Engineer: The target is a START domain-containing protein of the coenzyme Q-binding COQ10 family, from Pseudomonadota, and the binder is a nanobody.

Target: MEFEKEVLFPYPAQPIYELVLDIERYPEFLPWVAGATVLERFDDHLTAELVADLKGFRQAFQTVDRFAPHQIIEIRLLNGPFKFLEAVWTFTPKGEGTMVHFSIAFEFSSRLLSMTAGPLFLKAAQMMVDEFLQRARLTLGPVSHPPS

Starting nanobody: QVQLVESGGGSVQAGGSLRLSCAASGRTFRLKGMAWFRQAPGKERENVAVIKTKSGSTYYAESVKGRFTISRDNAKNTVYLQMNSLKPEDTAVYYCAAGLARIVNYGNEVFYFYWGQGTQVTVSS

Predicted complex (target, then binder):
């Protein structure tokens, strides 16, 4: 299963990147995230555990996230009920805003999970960028000329 | 879910030519760009050439421009680096790399999600 989306955010790249990398706040605004914990943090990567709640079906998994500030976050599976999970966020300045691109591909390790949790996780992935845009509007305030 | 395997490395005298190949397997349709990097002994790994998978647009490091050509076959699962007029300074391990998103900075390795194991190129004077 795979999905990608690109949306122009009316904010500079830095604060958007920081919202996406602030993983422990995901349960505040992503309905499918029941828990999120940064396990270890380093200068250029971190490890995290996420608990997805897919209509009462809970799945915990761990990721390693590699990043370059304000430009990219690459997400790889460390542990979980997936055969693979691969995602990437990019943040490209465009005028006074930022072109945000999100790409994800995944497959659950069992056929039963693929048939049950798979479509729900795909729907959650399809909502990701729009949920972050709404969070940005609520936390960064009205659209303005960003400082350089 | 992409694996990259380089081949075609070896030893050649200065002025000679080599052609490197990179076979990509797995879910290759997600790849937005492919590249060659190289690492000489005691130096940091550096970008050599990039090809975008959709448009076919290419980029070359200044040190190799006019001598090296990156290309992709019609099946789009293999990328090549034709290296002509080789110099001793081209001696390095050459790595194939591939990205899942738009590559904003060709030299920044974080934009390349997948990497091959490398193939040695040695150019003797």
């Amino acid at each position: 299963m795979e999905f990608e989306k690109e949306v122009l955010f009316p904010y500079p790249a830095q604060p958007i990147y920081e919202l996406v990398l602030d993983i422990e706040r995901y349960p505040e605004f992503l309905p499918w995230v029941a828990g999120a914990t940064v396990l270890e943090r380093f200068d250029d990567h971190l490890t995290a555990e996420l608990v997805a709640d897919l209509k009462g079906f809970r799945q915990a998994f761990q990721t390693v996230d590699r990043f370059a500030p304000h430009q990219i976050i690459e997400i790889r599976l460390l542990n979980g009920p997936f055969k693979f999970l691969e995602a990437v966020w990019t943040f490209t300045p465009k005028g006074e805003g930022t072109m945000v691109h999100f790409s994800i591909a995944f497959e659950f390790s069992s056929r039963l999970l693929s048939m049950t949790a798979g479509p729900l996780f795909l729907k959650a992935a399809q909502m990701m960028v729009d949920e972050f845009l709404q969070r940005a509007r609520l936390t960064l305030g009205p659209v303005s000329h960003p400082p350089s | 879910q992409v694996q990259l395997v380089e081949s075609g490395g070896g030893s050649v005298q200065a002025g000679g030519s080599l052609r490197l190949s990179c076979a990509a397997s797995g879910r290759t349709f997600r790849l937005k760009g492919m590249a060659w990097f190289r690492q000489a002994p005691g130096k940091e790994r550096e970008n050599v050439a990039v090809i975008k998978t959709k448009s076919g647009s290419t980029y070359y490091a200044e040190s190799v421009k006019g001598r090296f050509t990156i290309s992709r076959d019609n099946a789009k699962n293999t990328v090549y680096l034709q290296m002509n007029s080789l110099k001793p300074e081209d001696t390095a391990v050459y790595y194939c790399a591939a990205g899942l998103a738009r590559i904003v900075n060709y030299g920044n390795e974080v934009f390349y999600f997948y990497w091959g194991q490398g193939t040695q190129v040695t150019v003797s004077s």

Where is the site?

Analyst: On a face of beta strands, mixing acidic residues such as E2, E4 and E86 with hydrophobic ones such as I72, F84 and V88. Numbering is sequential along each chain, without an antibody scheme. All structures and outcomes here are predictions, untested by experiment.

Engineer: We begin with R102I+N108G+V110I in the binder's CDR3. R102 grazes target T90 and T92, N108 grazes A68, and V110 rests against R66, F67 and I72. What happens?

Analyst: It ranks far below the starting design, our baseline. No reliable binding pose emerges, and no single mutation can be blamed.

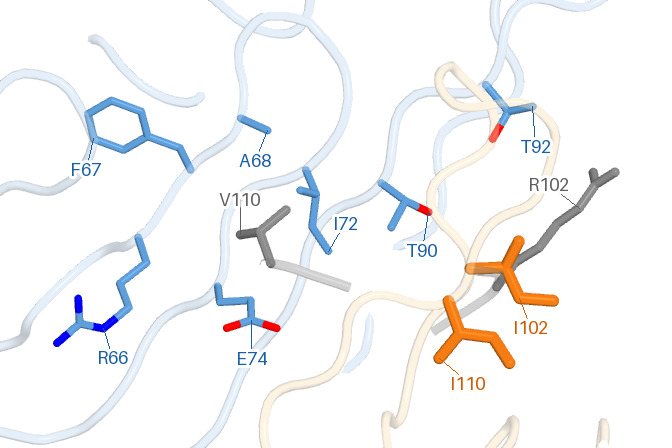
V110I and R102I overlaid on the baseline pose near target I72 and T90, with old side chains gray, new ones orange and target residues blue. Dashes in these pictures mark polar contacts in a single prediction; the text goes by what most predictions agree on, which may be fewer bonds.

Engineer: And R102I alone, replacing that lightly touching arginine?

Analyst: It ranks higher and becomes the baseline. The isoleucine makes no lasting target contact, so the interface offers no clear reason. The previous loss probably involves N108G, V110I or both.

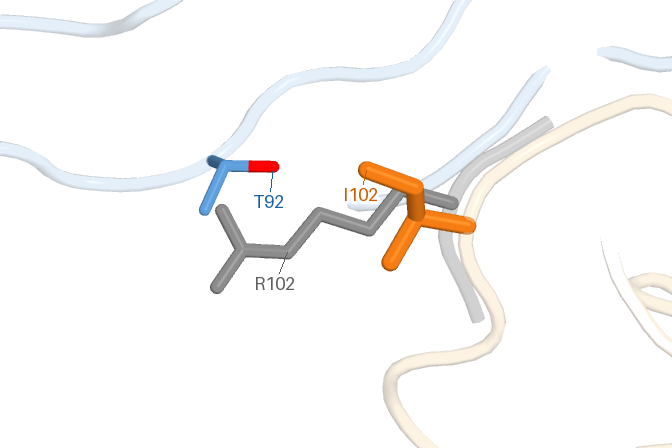
R102I beside target T92.

Engineer: What about F29Y+A101F+Y114F? Binder F29 leans on target E2, A101 on V88, and Y114 hydrogen-bonds to E86.

Analyst: Predicted affinity falls sharply, and the pose is uncertain. Phenylalanine may crowd position 101, and at 114 it lacks the hydroxyl that suits a glutamate partner. Neither effect is isolated.

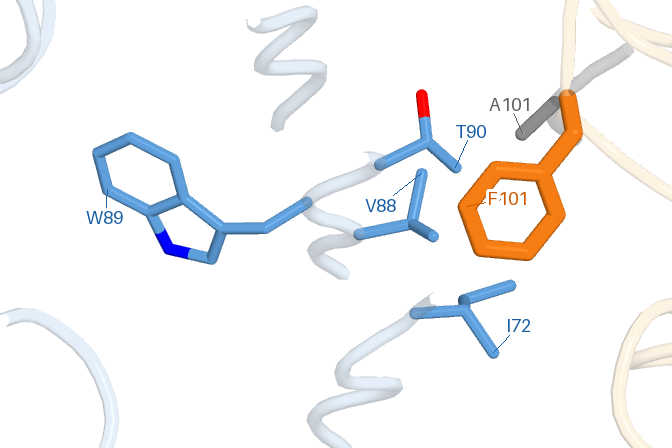
A101F overlaid on the baseline pose near target I72, V88 and T90.

Engineer: G33A changes a CDR1 glycine with no steady hold on the target. How does it fare?

Analyst: It ranks lower. Alanine makes no steady contact either, so the interface doesn't explain the drop.

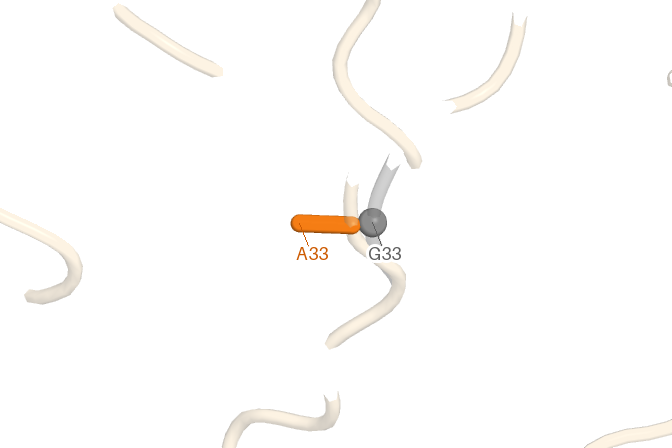
G33A, with no target residue close enough to show.

Engineer: Consider R27Q+R30H+F113D. Binder R27 forms a salt bridge with target E2 and touches F84. R30 bridges to E86 and contacts S103 and A105. F113 lies across E74, R76 and E86.

Analyst: It ranks much worse, with no dependable pose. Removing two positive charges and adding a negative one plausibly suits this acidic surface poorly.

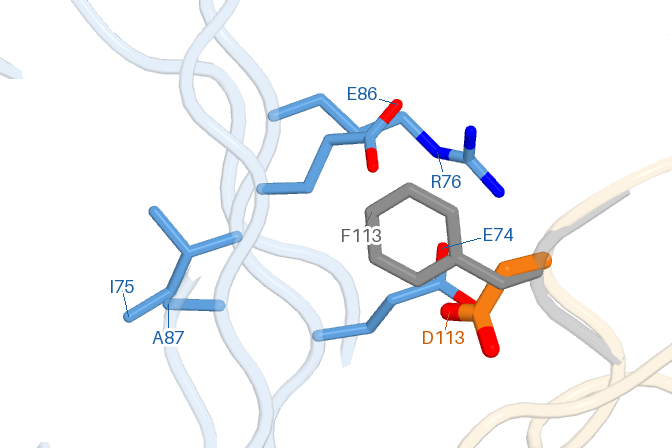
F113D overlaid on the baseline pose near target E74, R76 and E86.

Engineer: What does K52R do in CDR2, where the lysine has no regular partner on the target?

Analyst: The ranking is essentially unchanged, and the baseline stays. Arginine keeps the charge and finds no partner either.

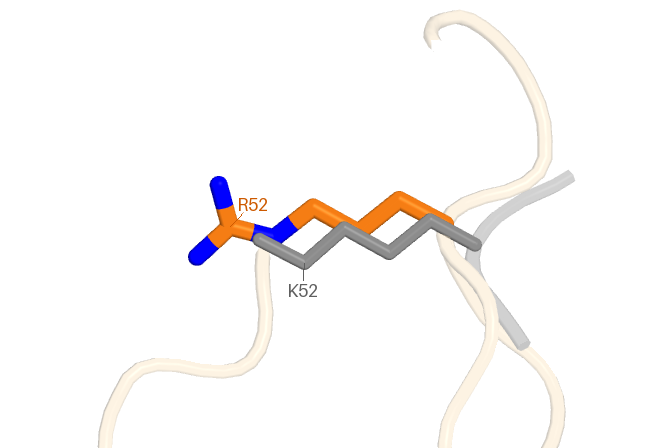
K52R, with no target residue near enough to draw.

Engineer: How about F111H? That CDR3 phenylalanine sits against target Q71 and I72.

Analyst: Predicted affinity falls steeply, and the binder has no convincing placement. Histidine is smaller and more polar, so it likely covers I72 less well.

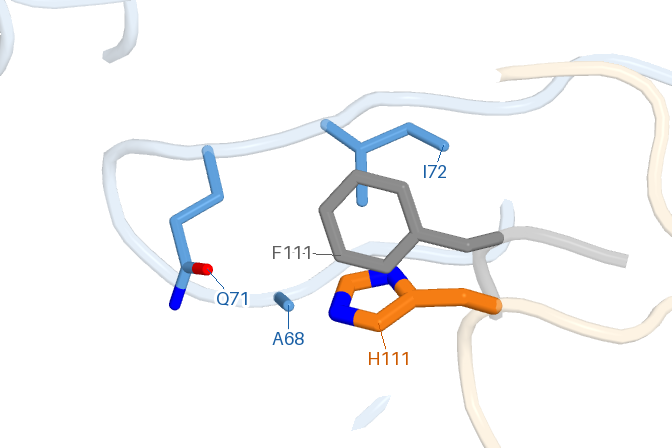
F111H near target A68, Q71 and I72.

Engineer: Take F29G+G33A+I103T. Of these binder residues, only F29 steadily touches the target, at E2.

Analyst: This ranks better and is the new baseline. G29 lets go of E2, and binder T103 brushes target T92. Binder R30 gains contact with target E2 and I104, and binder I102 with target H101, while binder A101 leaves V88. The loops may be settling differently. G33A ranks lower alone, so either its effect depends on context or the others outweigh it.

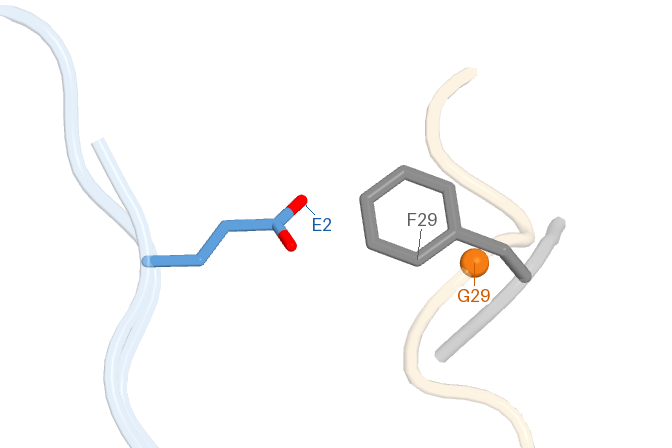
F29G beside target E2.

Engineer: Next is K32N+L100I+F113Y. Binder K32 forms a salt bridge with target E4, L100 contacts V88, and F113 covers E74, R76 and E86.

Analyst: It ranks far lower and yields no trustworthy pose. Asparagine cannot keep the salt bridge, and tyrosine adds a hydroxyl to accommodate, but their shares are unknown.

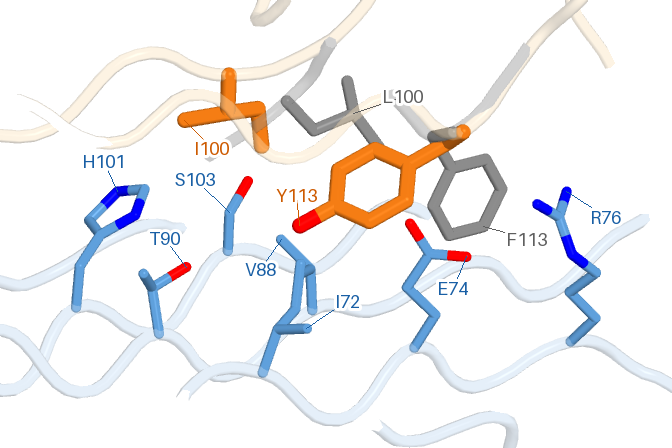
F113Y and L100I overlaid on the baseline pose near target E74, R76 and V88.

Engineer: And R27M+F111Y+Y112Q? Binder R27 now pairs with both target E2 and E107, F111 touches Q71, I72 and T90, and Y112 skims E74.

Analyst: Predicted affinity drops a long way, with the pose unresolved. Methionine forfeits the charge pairing, and extra polarity at 111 may contribute.

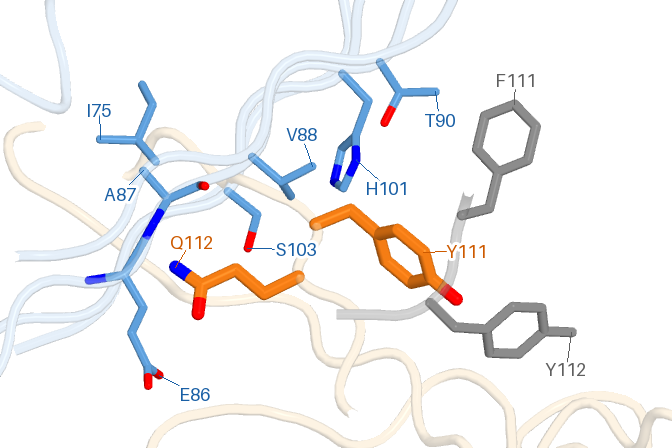
F111Y and Y112Q overlaid on the baseline pose near target E86, V88 and T90.

Engineer: What comes of K52R+G99A+L100I? Binder K52 and G99 have no stable target contacts, while L100 rests on V88.

Analyst: Predicted affinity rises, and all three carry forward. Binder I100 keeps the V88 contact. Binder I102 gains packing on target E6 and a backbone hydrogen bond to target H101, though binder A101 loses its packing on T90. Alanine and beta-branched isoleucine both restrict the backbone and might steady CDR3, but neither is tried alone.

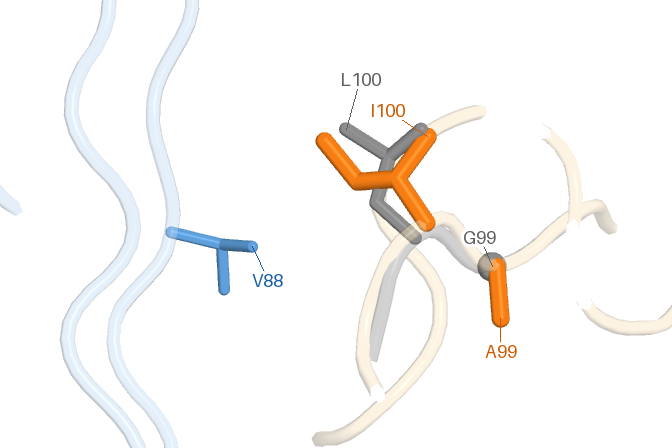
L100I and G99A near target V88.

Engineer: How does I100V+A101L+I102V do? Binder I100 touches target V88, and A101 just reaches I72, V88, T90 and H101. Binder I102 contacts target E6 and H101, with backbone hydrogen bonds to T90 and H101.

Analyst: It ranks much lower, and no pose is well supported. The valines may leave gaps, while leucine may be too large between them.

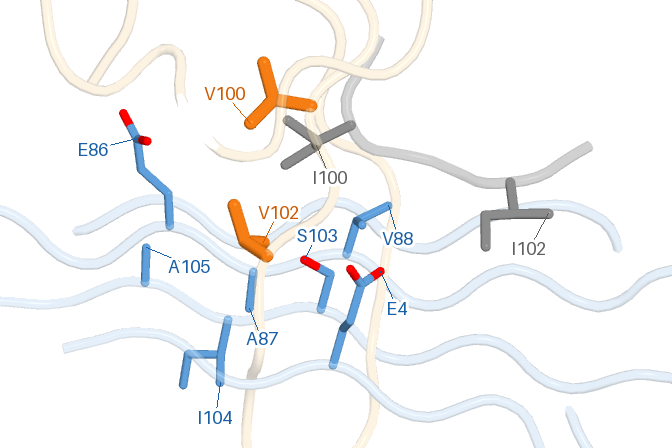
I102V and I100V overlaid on the baseline pose near target E4, V88 and S103.

Engineer: Then R27I+I100V+F111I, changing the binder residues that meet target E2 and E107, V88, and I72, respectively?

Analyst: Predicted affinity falls heavily, without a credible pose. All three replacements are hydrophobic, but that probably cannot substitute for a charge or a ring's broad surface.

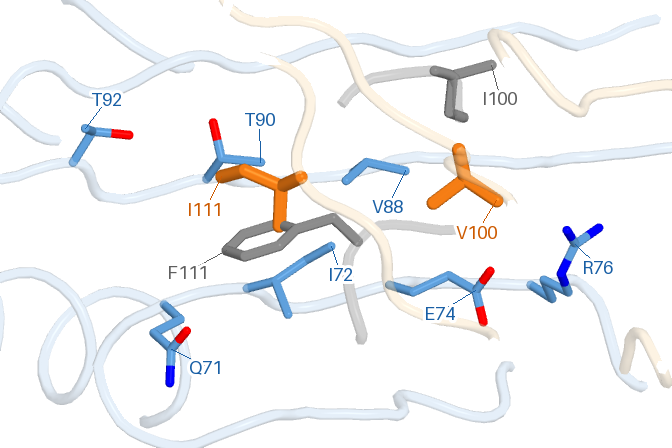
F111I and I100V near target Q71, I72 and V88.

Engineer: What of I102V+F111D+Y112L? Binder I102 lies on target E6 and H101, F111 on Q71, I72 and T90, and Y112 at the edge of E74.

Analyst: It ranks far worse, and its placement is uncertain. Aspartate against hydrophobic I72 is a likely cause, though not separated from the others.

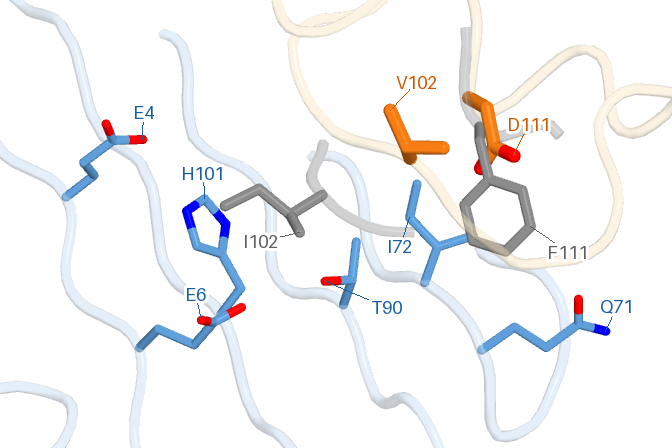
F111D and I102V near target E6, I72 and H101.

Engineer: And R27N+T103S+F111S? Binder R27 holds target E2 and E107, T103 brushes T92, and F111 covers Q71, I72 and T90.

Analyst: It ranks much lower. Binder N27 keeps only a hydrogen bond to E2, S111 hardly reaches I72 and E74, S103 loses touch, and I102 leaves E6. The shorter side chains apparently give up both charge pairing and packing.

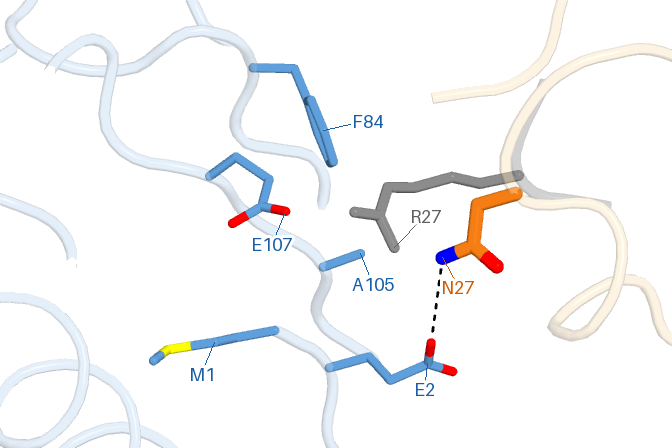
R27N near target E2, F84 and E107.

Engineer: How about T53L+I102P+F113Q? Binder T53 has no steady contact, I102 packs and bonds around target H101, and F113 spans E74, R76 and E86.

Analyst: Predicted affinity falls substantially. Binder L53 still finds no partner. P102 touches target H101 but loses E6 and both backbone hydrogen bonds, consistent with proline lacking an amide hydrogen. Q113 contacts E74 and V88 and keeps the backbone bond to R76, while binder Q1 loses its bond to E86. Losing backbone bonds and a ring may together explain the fall.

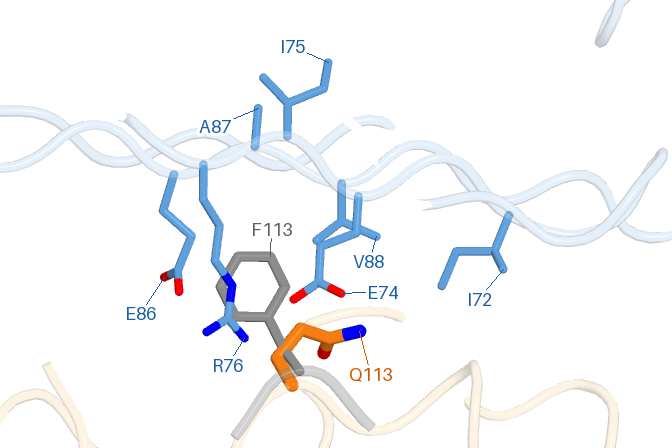
F113Q near target E74, R76 and V88.

Engineer: Which design is best overall?

Analyst: The one carrying F29G+G33A+K52R+G99A+L100I+R102I+I103T. It ranks far above the start, with a confidently predicted interface.

Final nanobody: QVQLVESGGGSVQAGGSLRLSCAASGRTGRLKAMAWFRQAPGKERENVAVIRTKSGSTYYAESVKGRFTISRDNAKNTVYLQMNSLKPEDTAVYYCAAAIAITVNYGNEVFYFYWGQGTQVTVSS

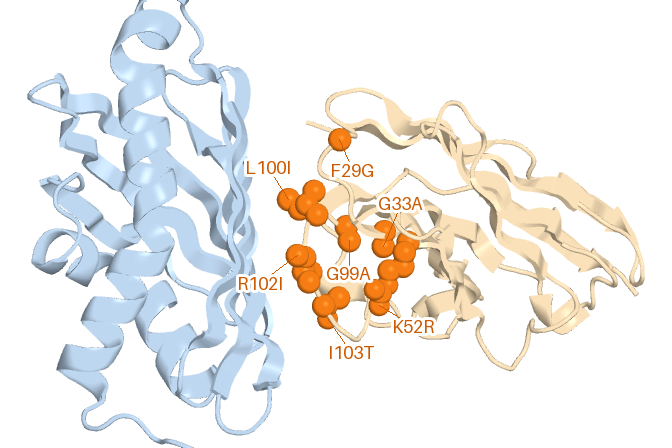
The final complex, target pale blue and binder pale orange, with side chains that differ from the start as orange spheres.

Engineer: What does this target want from a binder?

Analyst: The predictions favor positive CDR1 side chains facing the target's glutamates: R27 at E2 and E107, R30 at E86, and K32 at E4. In CDR3 they favor hydrophobic packing, with binder V110 and F111 on target I72, I100 on V88, and F113 across E74, R76 and E86. Binder Y114 and the Q1 backbone hydrogen-bond to target E86, while binder I102 offers backbone bonds to target T90 and H101.

They disfavor removing those charges, replacing either phenylalanine, enlarging binder A101 or putting proline at 102. Only F111 is singled out by a lone mutation, so the other warnings are less certain. The gains come from retaining the main contacts while changing the residues around them.